Designing a nanobody against a Planctomycetaceae flavohemoprotein

The target is a flavohemoprotein from Planctomycetaceae: MLLALELMPVPMTTVETVRESYARCRQNPDFFDAFYDHFARKSSEIGPLFSNTDMQKQNELLSDAIVSLISFAKGDSAARQHIEEIRLSHDRYQLNIKPKWYPFWIEALLDTIKESDPDCTPELLENWQTVIQPGIDHILSFHSGVRRDESAE

The starting nanobody, numbered sequentially along its chain, is: QVQLQESGGGLVQAGGSLRLSCAASGRTFSTFRMGWFRQAPGKEREFVAAISVEFGLTNYADSVKGRFTISRDNAKNTVYLQMNSLKPEDTAVYYCAAAPRRERGRTNRYWGQGTQVTVSS

Predicted starting complex, target first:
Amino acid sequence: MLLALELMPVPMTTVETVRESYARCRQNPDFFDAFYDHFARKSSEIGPLFSNTDMQKQNELLSDAIVSLISFAKGDSAARQHIEEIRLSHDRYQLNIKPKWYPFWIEALLDTIKESDPDCTPELLENWQTVIQPGIDHILSFHSGVRRDESAE
Amino acid sequence: QVQLQESGGGLVQAGGSLRLSCAASGRTFSTFRMGWFRQAPGKEREFVAAISVEFGLTNYADSVKGRFTISRDNAKNTVYLQMNSLKPEDTAVYYCAAAPRRERGRTNRYWGQGTQVTVSS
């Protein structure tokens, strides 16, 4: 009954498919700005979070996060460290994302890929979610045996 | 299609200010982002500033942060670039650009004709 899902990394061919898709998406010079437009549309509470944000710096953080999520799926140690830093910070500056927004964050990313990748198919979007989900799950992890220090009373 | 019409360029002394306008017209107002690029003689066209049409999210090139402000008036389908503390190196043709939504695979920006800004010392 004890199962460690992290023991089975995503297949390398799926990771490479997603990496190639990301490279195609990056030929859209408006990719990151389009992401934030999709994200802000998911909830009226999201847009105001960015109203005084340096969006150039925010786009760089998003780019780094996407690369790290893709590399996390194949067990890359630098990506694991970066994803752990995101998990611990939850700070507005990092990704400006509270845990409750991650489903919308994923949806916005998939919407942006759909409009940016000329080779996009429904299967490619499923591969994207498969590849990024392990890192997102790690970011949202609060209760493996590692963590119970936020019992403020 | 979308047509973009710039105005407000001209000659100004260093330290002065100008306000550029870009009015959008045409069939599609599905444009999600509008902004400004500039091209000086002998240089590549470079990004200056952009704004999200619906949500007002702004982005600036490092060289203009703190001096330039982009804003929008959605009722007029117009964006503005307020340029303060102008320097001779700001001399360029300024182009309005618009990024449409729903481009399959590639974003084809729309471009205006450009307006000359000249900053004399």

All structures and effects described here are computed predictions, untested by experiment.

What does glycine in place of Ser52, in the binder's CDR2, do? It is predicted to impair binding greatly. Ser52 only grazes target Asp37, yet the variant cannot be placed reliably on the target. Glycine may loosen the loop. The starting design remains the parent, the best design so far, on which each step builds.

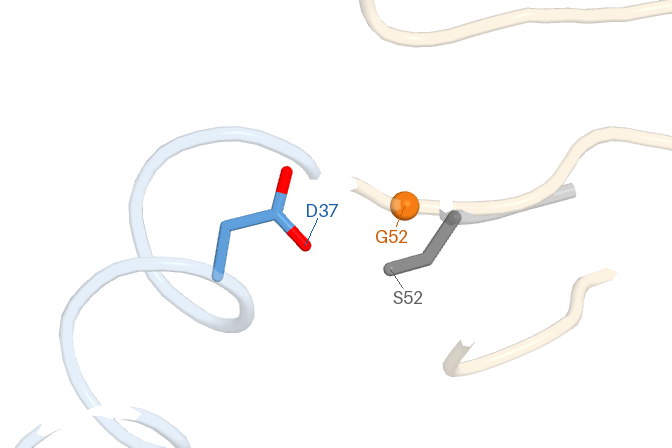
Glycine in place of Ser52 near target Asp37, with the old side chain gray, the new residue orange and the target blue. These views use one predicted model apiece and draw its polar contacts as dashes; only those that persist from model to model count as bonds in the text.

How does lysine in place of Arg33, in CDR1, fare? Predicted binding improves, and this becomes the parent. Lysine keeps arginine's salt bridges to target Asp30 and Asp33, while binder Arg102 gains a hydrogen bond to target Asn28. The slimmer cation may let neighboring loops settle better.

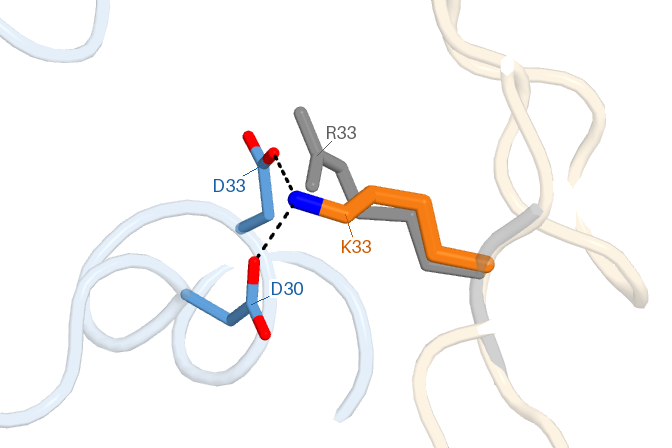
Lysine in place of Arg33, with target Asp30 and Asp33.

What follows from isoleucine in place of Thr107, in CDR3? Modelled binding is severely impaired. Thr107 has no lasting target contact in the parent, so contacts do not explain why the variant lacks a dependable pose.

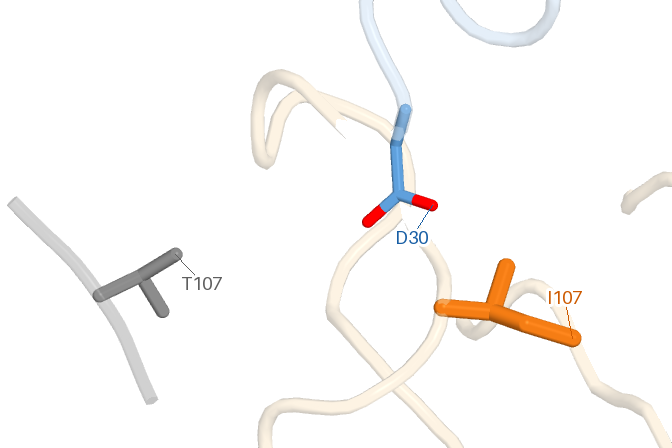
Isoleucine in place of Thr107, overlaid on the parent's pose near target Asp30.

What about tyrosine in place of Arg101, in CDR3? This step is predicted to impair binding sharply. Arg101 forms salt bridges with target Asp37 and Glu115 and a hydrogen bond with His38, though it lies near the target's positive Arg41. Losing those bridges may be too costly for this parent, as the variant's placement is uncertain.

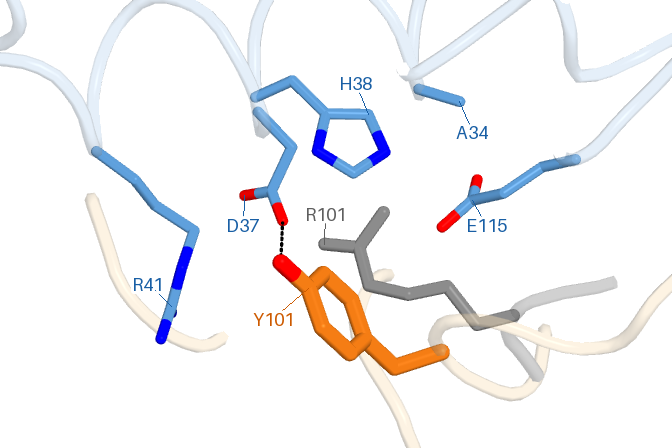
Tyrosine in place of Arg101, with target Asp37, His38, Arg41 and Glu115.

How does leucine in place of Phe55, in CDR2, affect the design? It greatly impairs predicted binding. Phe55 rests against target Asp37, Ala40 and Arg41, whereas leucine yields no trustworthy pose. A flat ring probably covers this stretch of helix better.

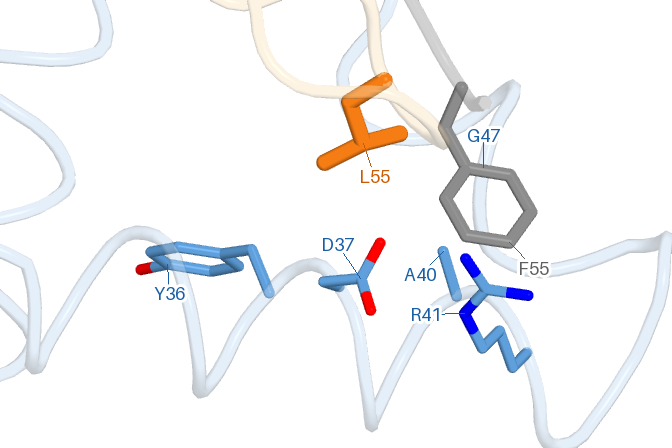
Leucine in place of Phe55, with target Asp37, Ala40 and Arg41.

What if leucine in place of Phe55 comes with valine in place of Leu57 and lysine in place of Gly105? Binding is again predicted to be heavily impaired, with no reliable pose. In the parent, Leu57 in CDR2 lies against target Phe50 and Met55, and Gly105 in CDR3 shares a backbone hydrogen bond with target Glu115. Leucine at 55 is damaging alone, so the other changes cannot be judged.

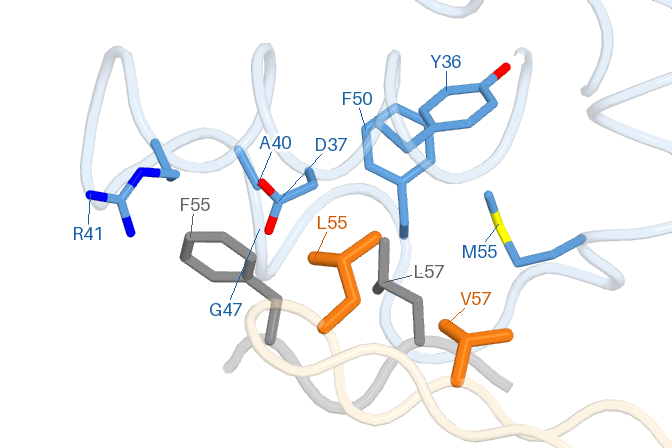
Leucine in place of Phe55 and valine in place of Leu57, with target Ala40, Phe50 and Met55.

What comes of tryptophan in place of Phe32, isoleucine in place of Phe55 and serine in place of Thr58? Together they strongly impair computed binding and leave the pose unresolved. Phe32, in CDR1, contacts target Asp30, Asp33, Ala34 and Asp37, so two rings lining one helix change at once. No single change can be blamed.

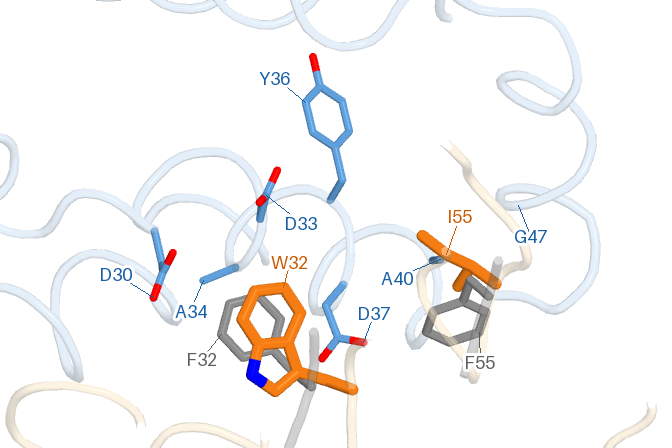
Isoleucine in place of Phe55 and tryptophan in place of Phe32, with target Asp33, Asp37 and Ala40.

And methionine in place of Phe32, glutamine in place of Phe55 and phenylalanine in place of Thr58? These too are predicted to impair binding greatly. No convincing pose emerges, plausibly because both rings on the helix are gone, although the three effects cannot be separated.

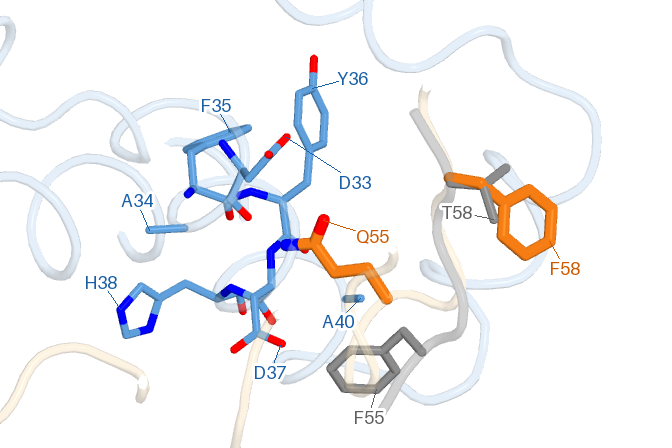
Glutamine in place of Phe55 and phenylalanine in place of Thr58, overlaid on the parent's pose near target Asp37 and Ala40.

What does threonine in place of Arg101 do? Predicted binding is severely impaired, and the binder's position becomes uncertain. Short and neutral, threonine probably cannot span target Asp37, His38 and Glu115 as arginine does.

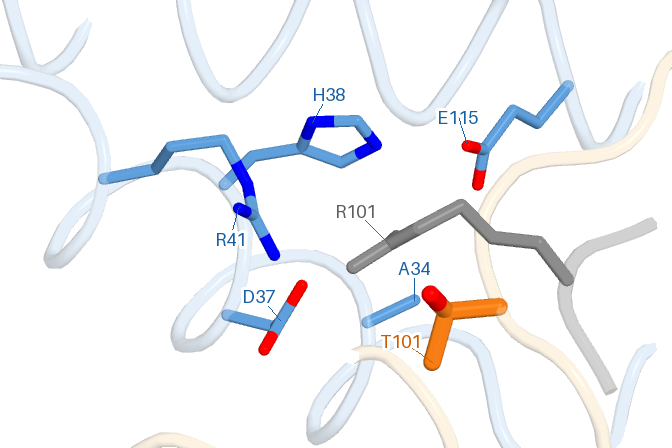
Threonine in place of Arg101, overlaid on the parent's pose near target Asp37, His38 and Glu115.

How does phenylalanine in place of Arg104, in CDR3, fare? It is predicted to impair binding greatly. Arg104 only brushes target Lys114, Glu115 and Pro118, contacts too slight to explain why the variant finds no reliable pose.

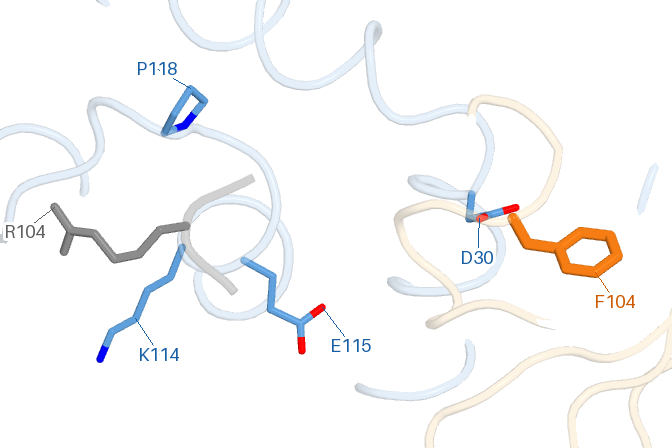
Phenylalanine in place of Arg104, overlaid on the parent's pose near target Lys114, Glu115 and Pro118.

What happens with serine in place of Thr58 alone? This CDR2 change sharply impairs modelled binding. Thr58 skims target Thr53 and Met55, serine holds no steady contact, and binder Leu57 loses its packing against target Phe50. Threonine's branched side chain may help position its neighbor.

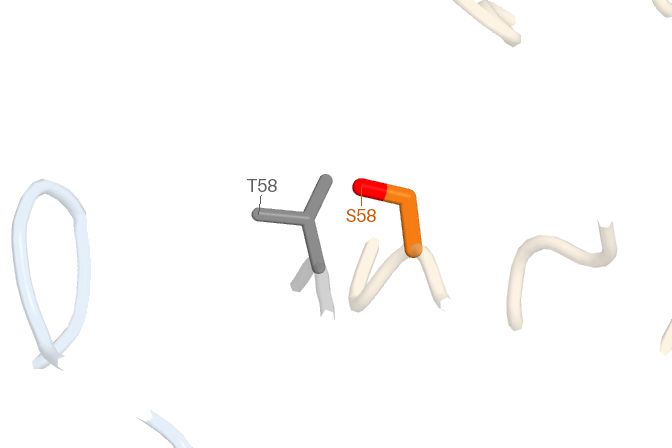
Serine in place of Thr58, with no target residue close enough to draw.

What about tryptophan in place of Leu57? It is predicted to improve binding and joins Lys33 in the parent. Tryptophan keeps the contacts with target Phe50 and Met55 and adds Tyr36, Ala40 and Gly47, suggesting that its broad ring fills a largely nonpolar patch. Binder Glu54 and Ala99 now rest against target Arg41 and Asp30, respectively. Binder Asn59 loses its packing with target Met55, and binder Lys65 its salt bridge to target Asp54.

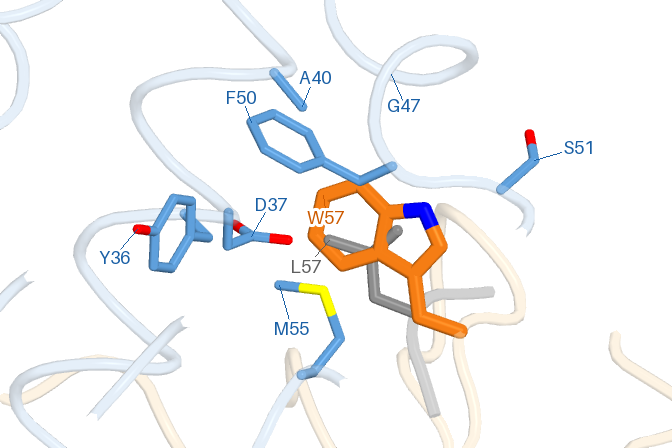
Tryptophan in place of Leu57, with target Tyr36, Ala40, Gly47, Phe50 and Met55.

What results from tryptophan in place of Phe32, phenylalanine in place of Trp57 and threonine in place of Arg102? The step greatly impairs predicted binding. Phe57 reaches the same target residues as Trp57, but Trp32 loses steady contact with the helix, and Thr102 gives up the hydrogen bond to target Asn28. These and other losses may outweigh new polar contacts from binder Ser52 and Lys65.

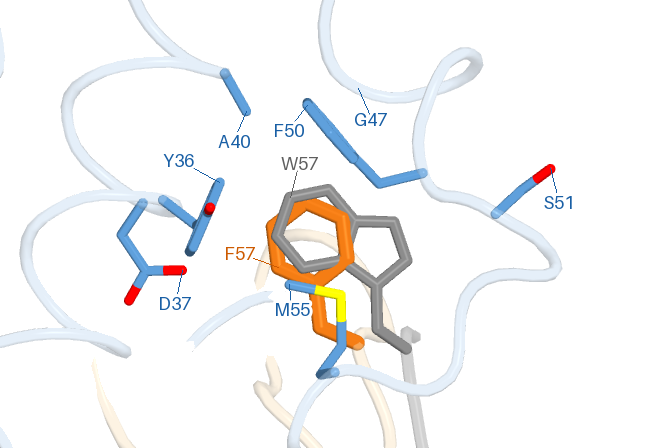
Phenylalanine in place of Trp57, with target Tyr36, Phe50 and Met55.

How does lysine in place of Ala99, in CDR3, affect the design? Binding is predicted to be strongly impaired. Lysine keeps alanine's contact with target Asp30 and adds a salt bridge. However, binder Arg101 and Arg102 lose their hydrogen bonds to target His38 and Asn28, and binder Glu54 trades packing against target Arg41 for a place near the like-charged Asp37. The longer side chain seems to disturb the surrounding fit.

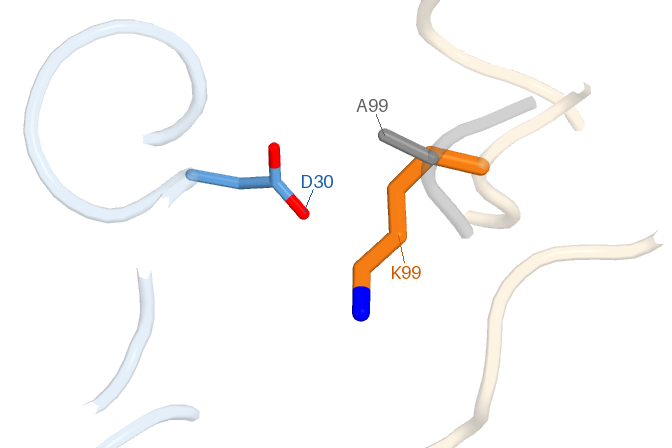
Lysine in place of Ala99, with target Asp30.

What does tyrosine in place of Phe55 do? It impairs predicted binding. The ring still lies against target Asp37 and Ala40, but a hydrogen bond to the backbone of target Arg41 replaces packing against that residue, which binder Glu54 also loses. The added hydroxyl apparently does not repay the lost packing.

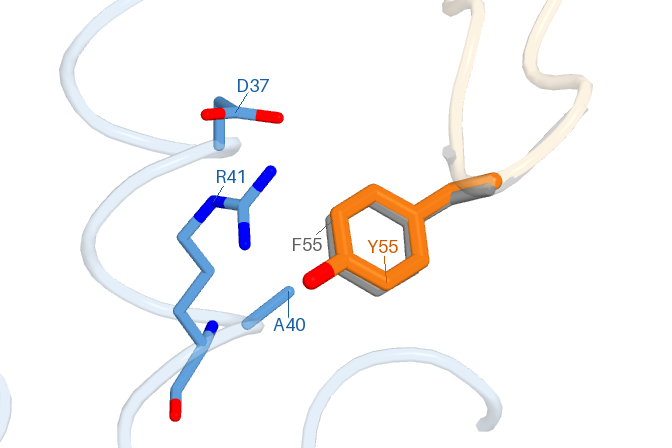
Tyrosine in place of Phe55, with target Asp37, Ala40 and Arg41.

And tyrosine in place of Phe32? Computed binding is greatly impaired. Tyrosine keeps the contacts with target Asp33, Ala34 and Asp37 and adds a hydrogen bond to the backbone of Asp30. Binder Trp57 and Arg102 also gain hydrogen bonds, while Arg101 loses its bond to target His38. These contacts do not account for so large a drop.

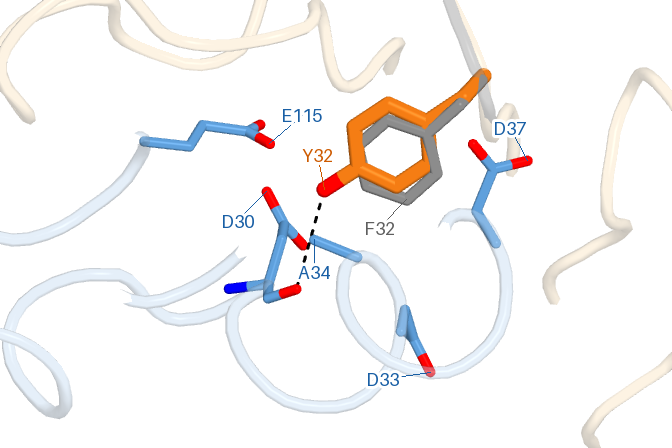
Tyrosine in place of Phe32, with target Asp30, Asp33, Ala34 and Asp37.

What comes of serine in place of Phe29, tyrosine in place of Arg101 and alanine in place of Asn108? The step is predicted to improve binding, and all three enter the parent. Tyr101 hydrogen-bonds to target Asp37 and Arg41 and lies against Asp37, His38 and Glu115, perhaps relieving the repulsion between arginines. Binder positions 29, in CDR1, and 108, in CDR3, make no steady contact before or after. Since Tyr101 alone fares badly in an earlier parent, it probably depends on these companions, on Trp57, or on both.

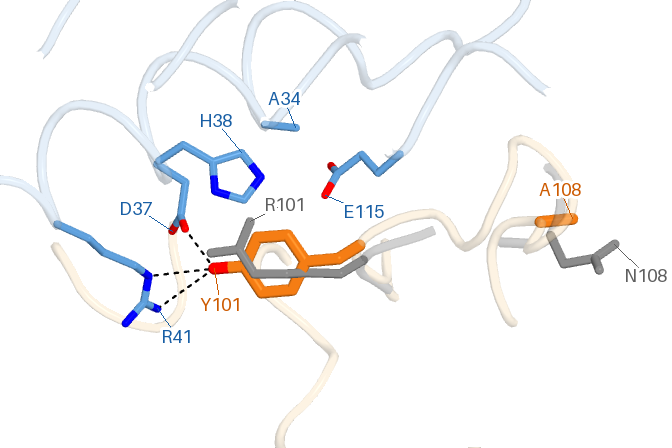
Tyrosine in place of Arg101 and alanine in place of Asn108, with target Asp37, His38, Arg41 and Glu115.

How does threonine in place of Arg102 fare alone? It is predicted to impair binding, so the parent stands. Arg102, in CDR3, hydrogen-bonds to target Asn28 and rests against it and Glu115. Threonine only grazes them, probably for lack of reach, and a new backbone hydrogen bond between binder Arg104 and target Glu115 does not appear to compensate.

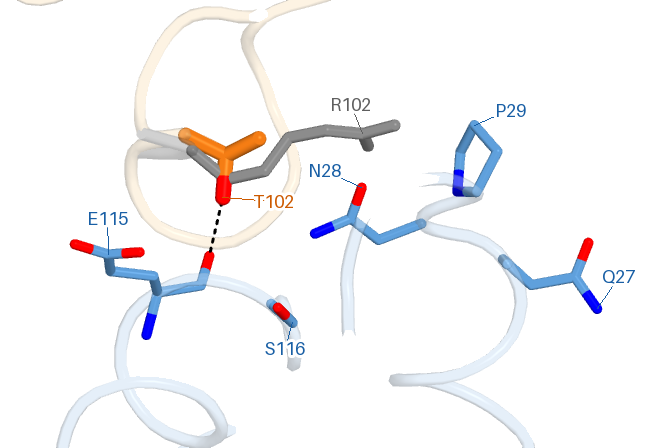
Threonine in place of Arg102, with target Asn28, Glu115 and Ser116.

The best design, predicted to bind far better than the start, carries Ser29, Lys33, Trp57, Tyr101 and Ala108: QVQLQESGGGLVQAGGSLRLSCAASGRTSSTFKMGWFRQAPGKEREFVAAISVEFGWTNYADSVKGRFTISRDNAKNTVYLQMNSLKPEDTAVYYCAAAPYRERGRTARYWGQGTQVTVSS

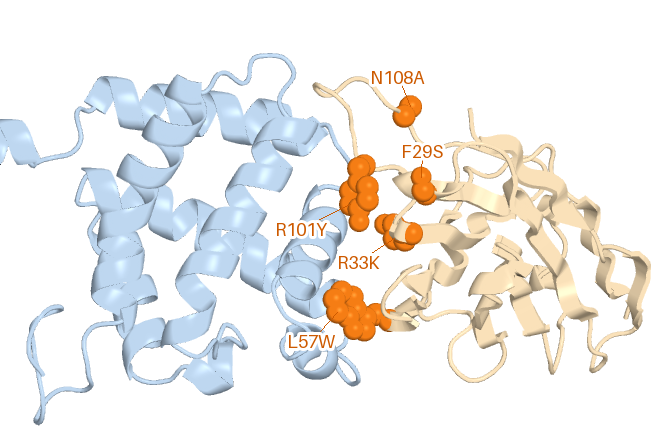
The final complex, with the target pale blue, the binder pale orange and changed side chains as orange spheres.

The predictions favor aromatic side chains along the target's helices: phenylalanine at binder positions 32 and 55, against the target helix bearing Asp33 and Arg41, and tryptophan at 57, reaching target Tyr36, Phe50 and Met55. Beside target Asp30 they favor positive charge, supplied by binder Lys33 and Arg109. In CDR3, the long Arg102 reaches target Asn28, and the backbone of binder Gly105 meets that of target Glu115. Tyrosine suits the mixed charges around binder position 101, but is favored only in the final combination.

The predictions argue against swapping either phenylalanine, even for tyrosine, shortening 101 or 102 to threonine, or putting lysine at 99, since an added salt bridge or hydrogen bond can come with a worse design overall. They also favor keeping binder Ser52, Thr58, Arg104 and Thr107, where the changes tried are costly despite little direct contact with the target.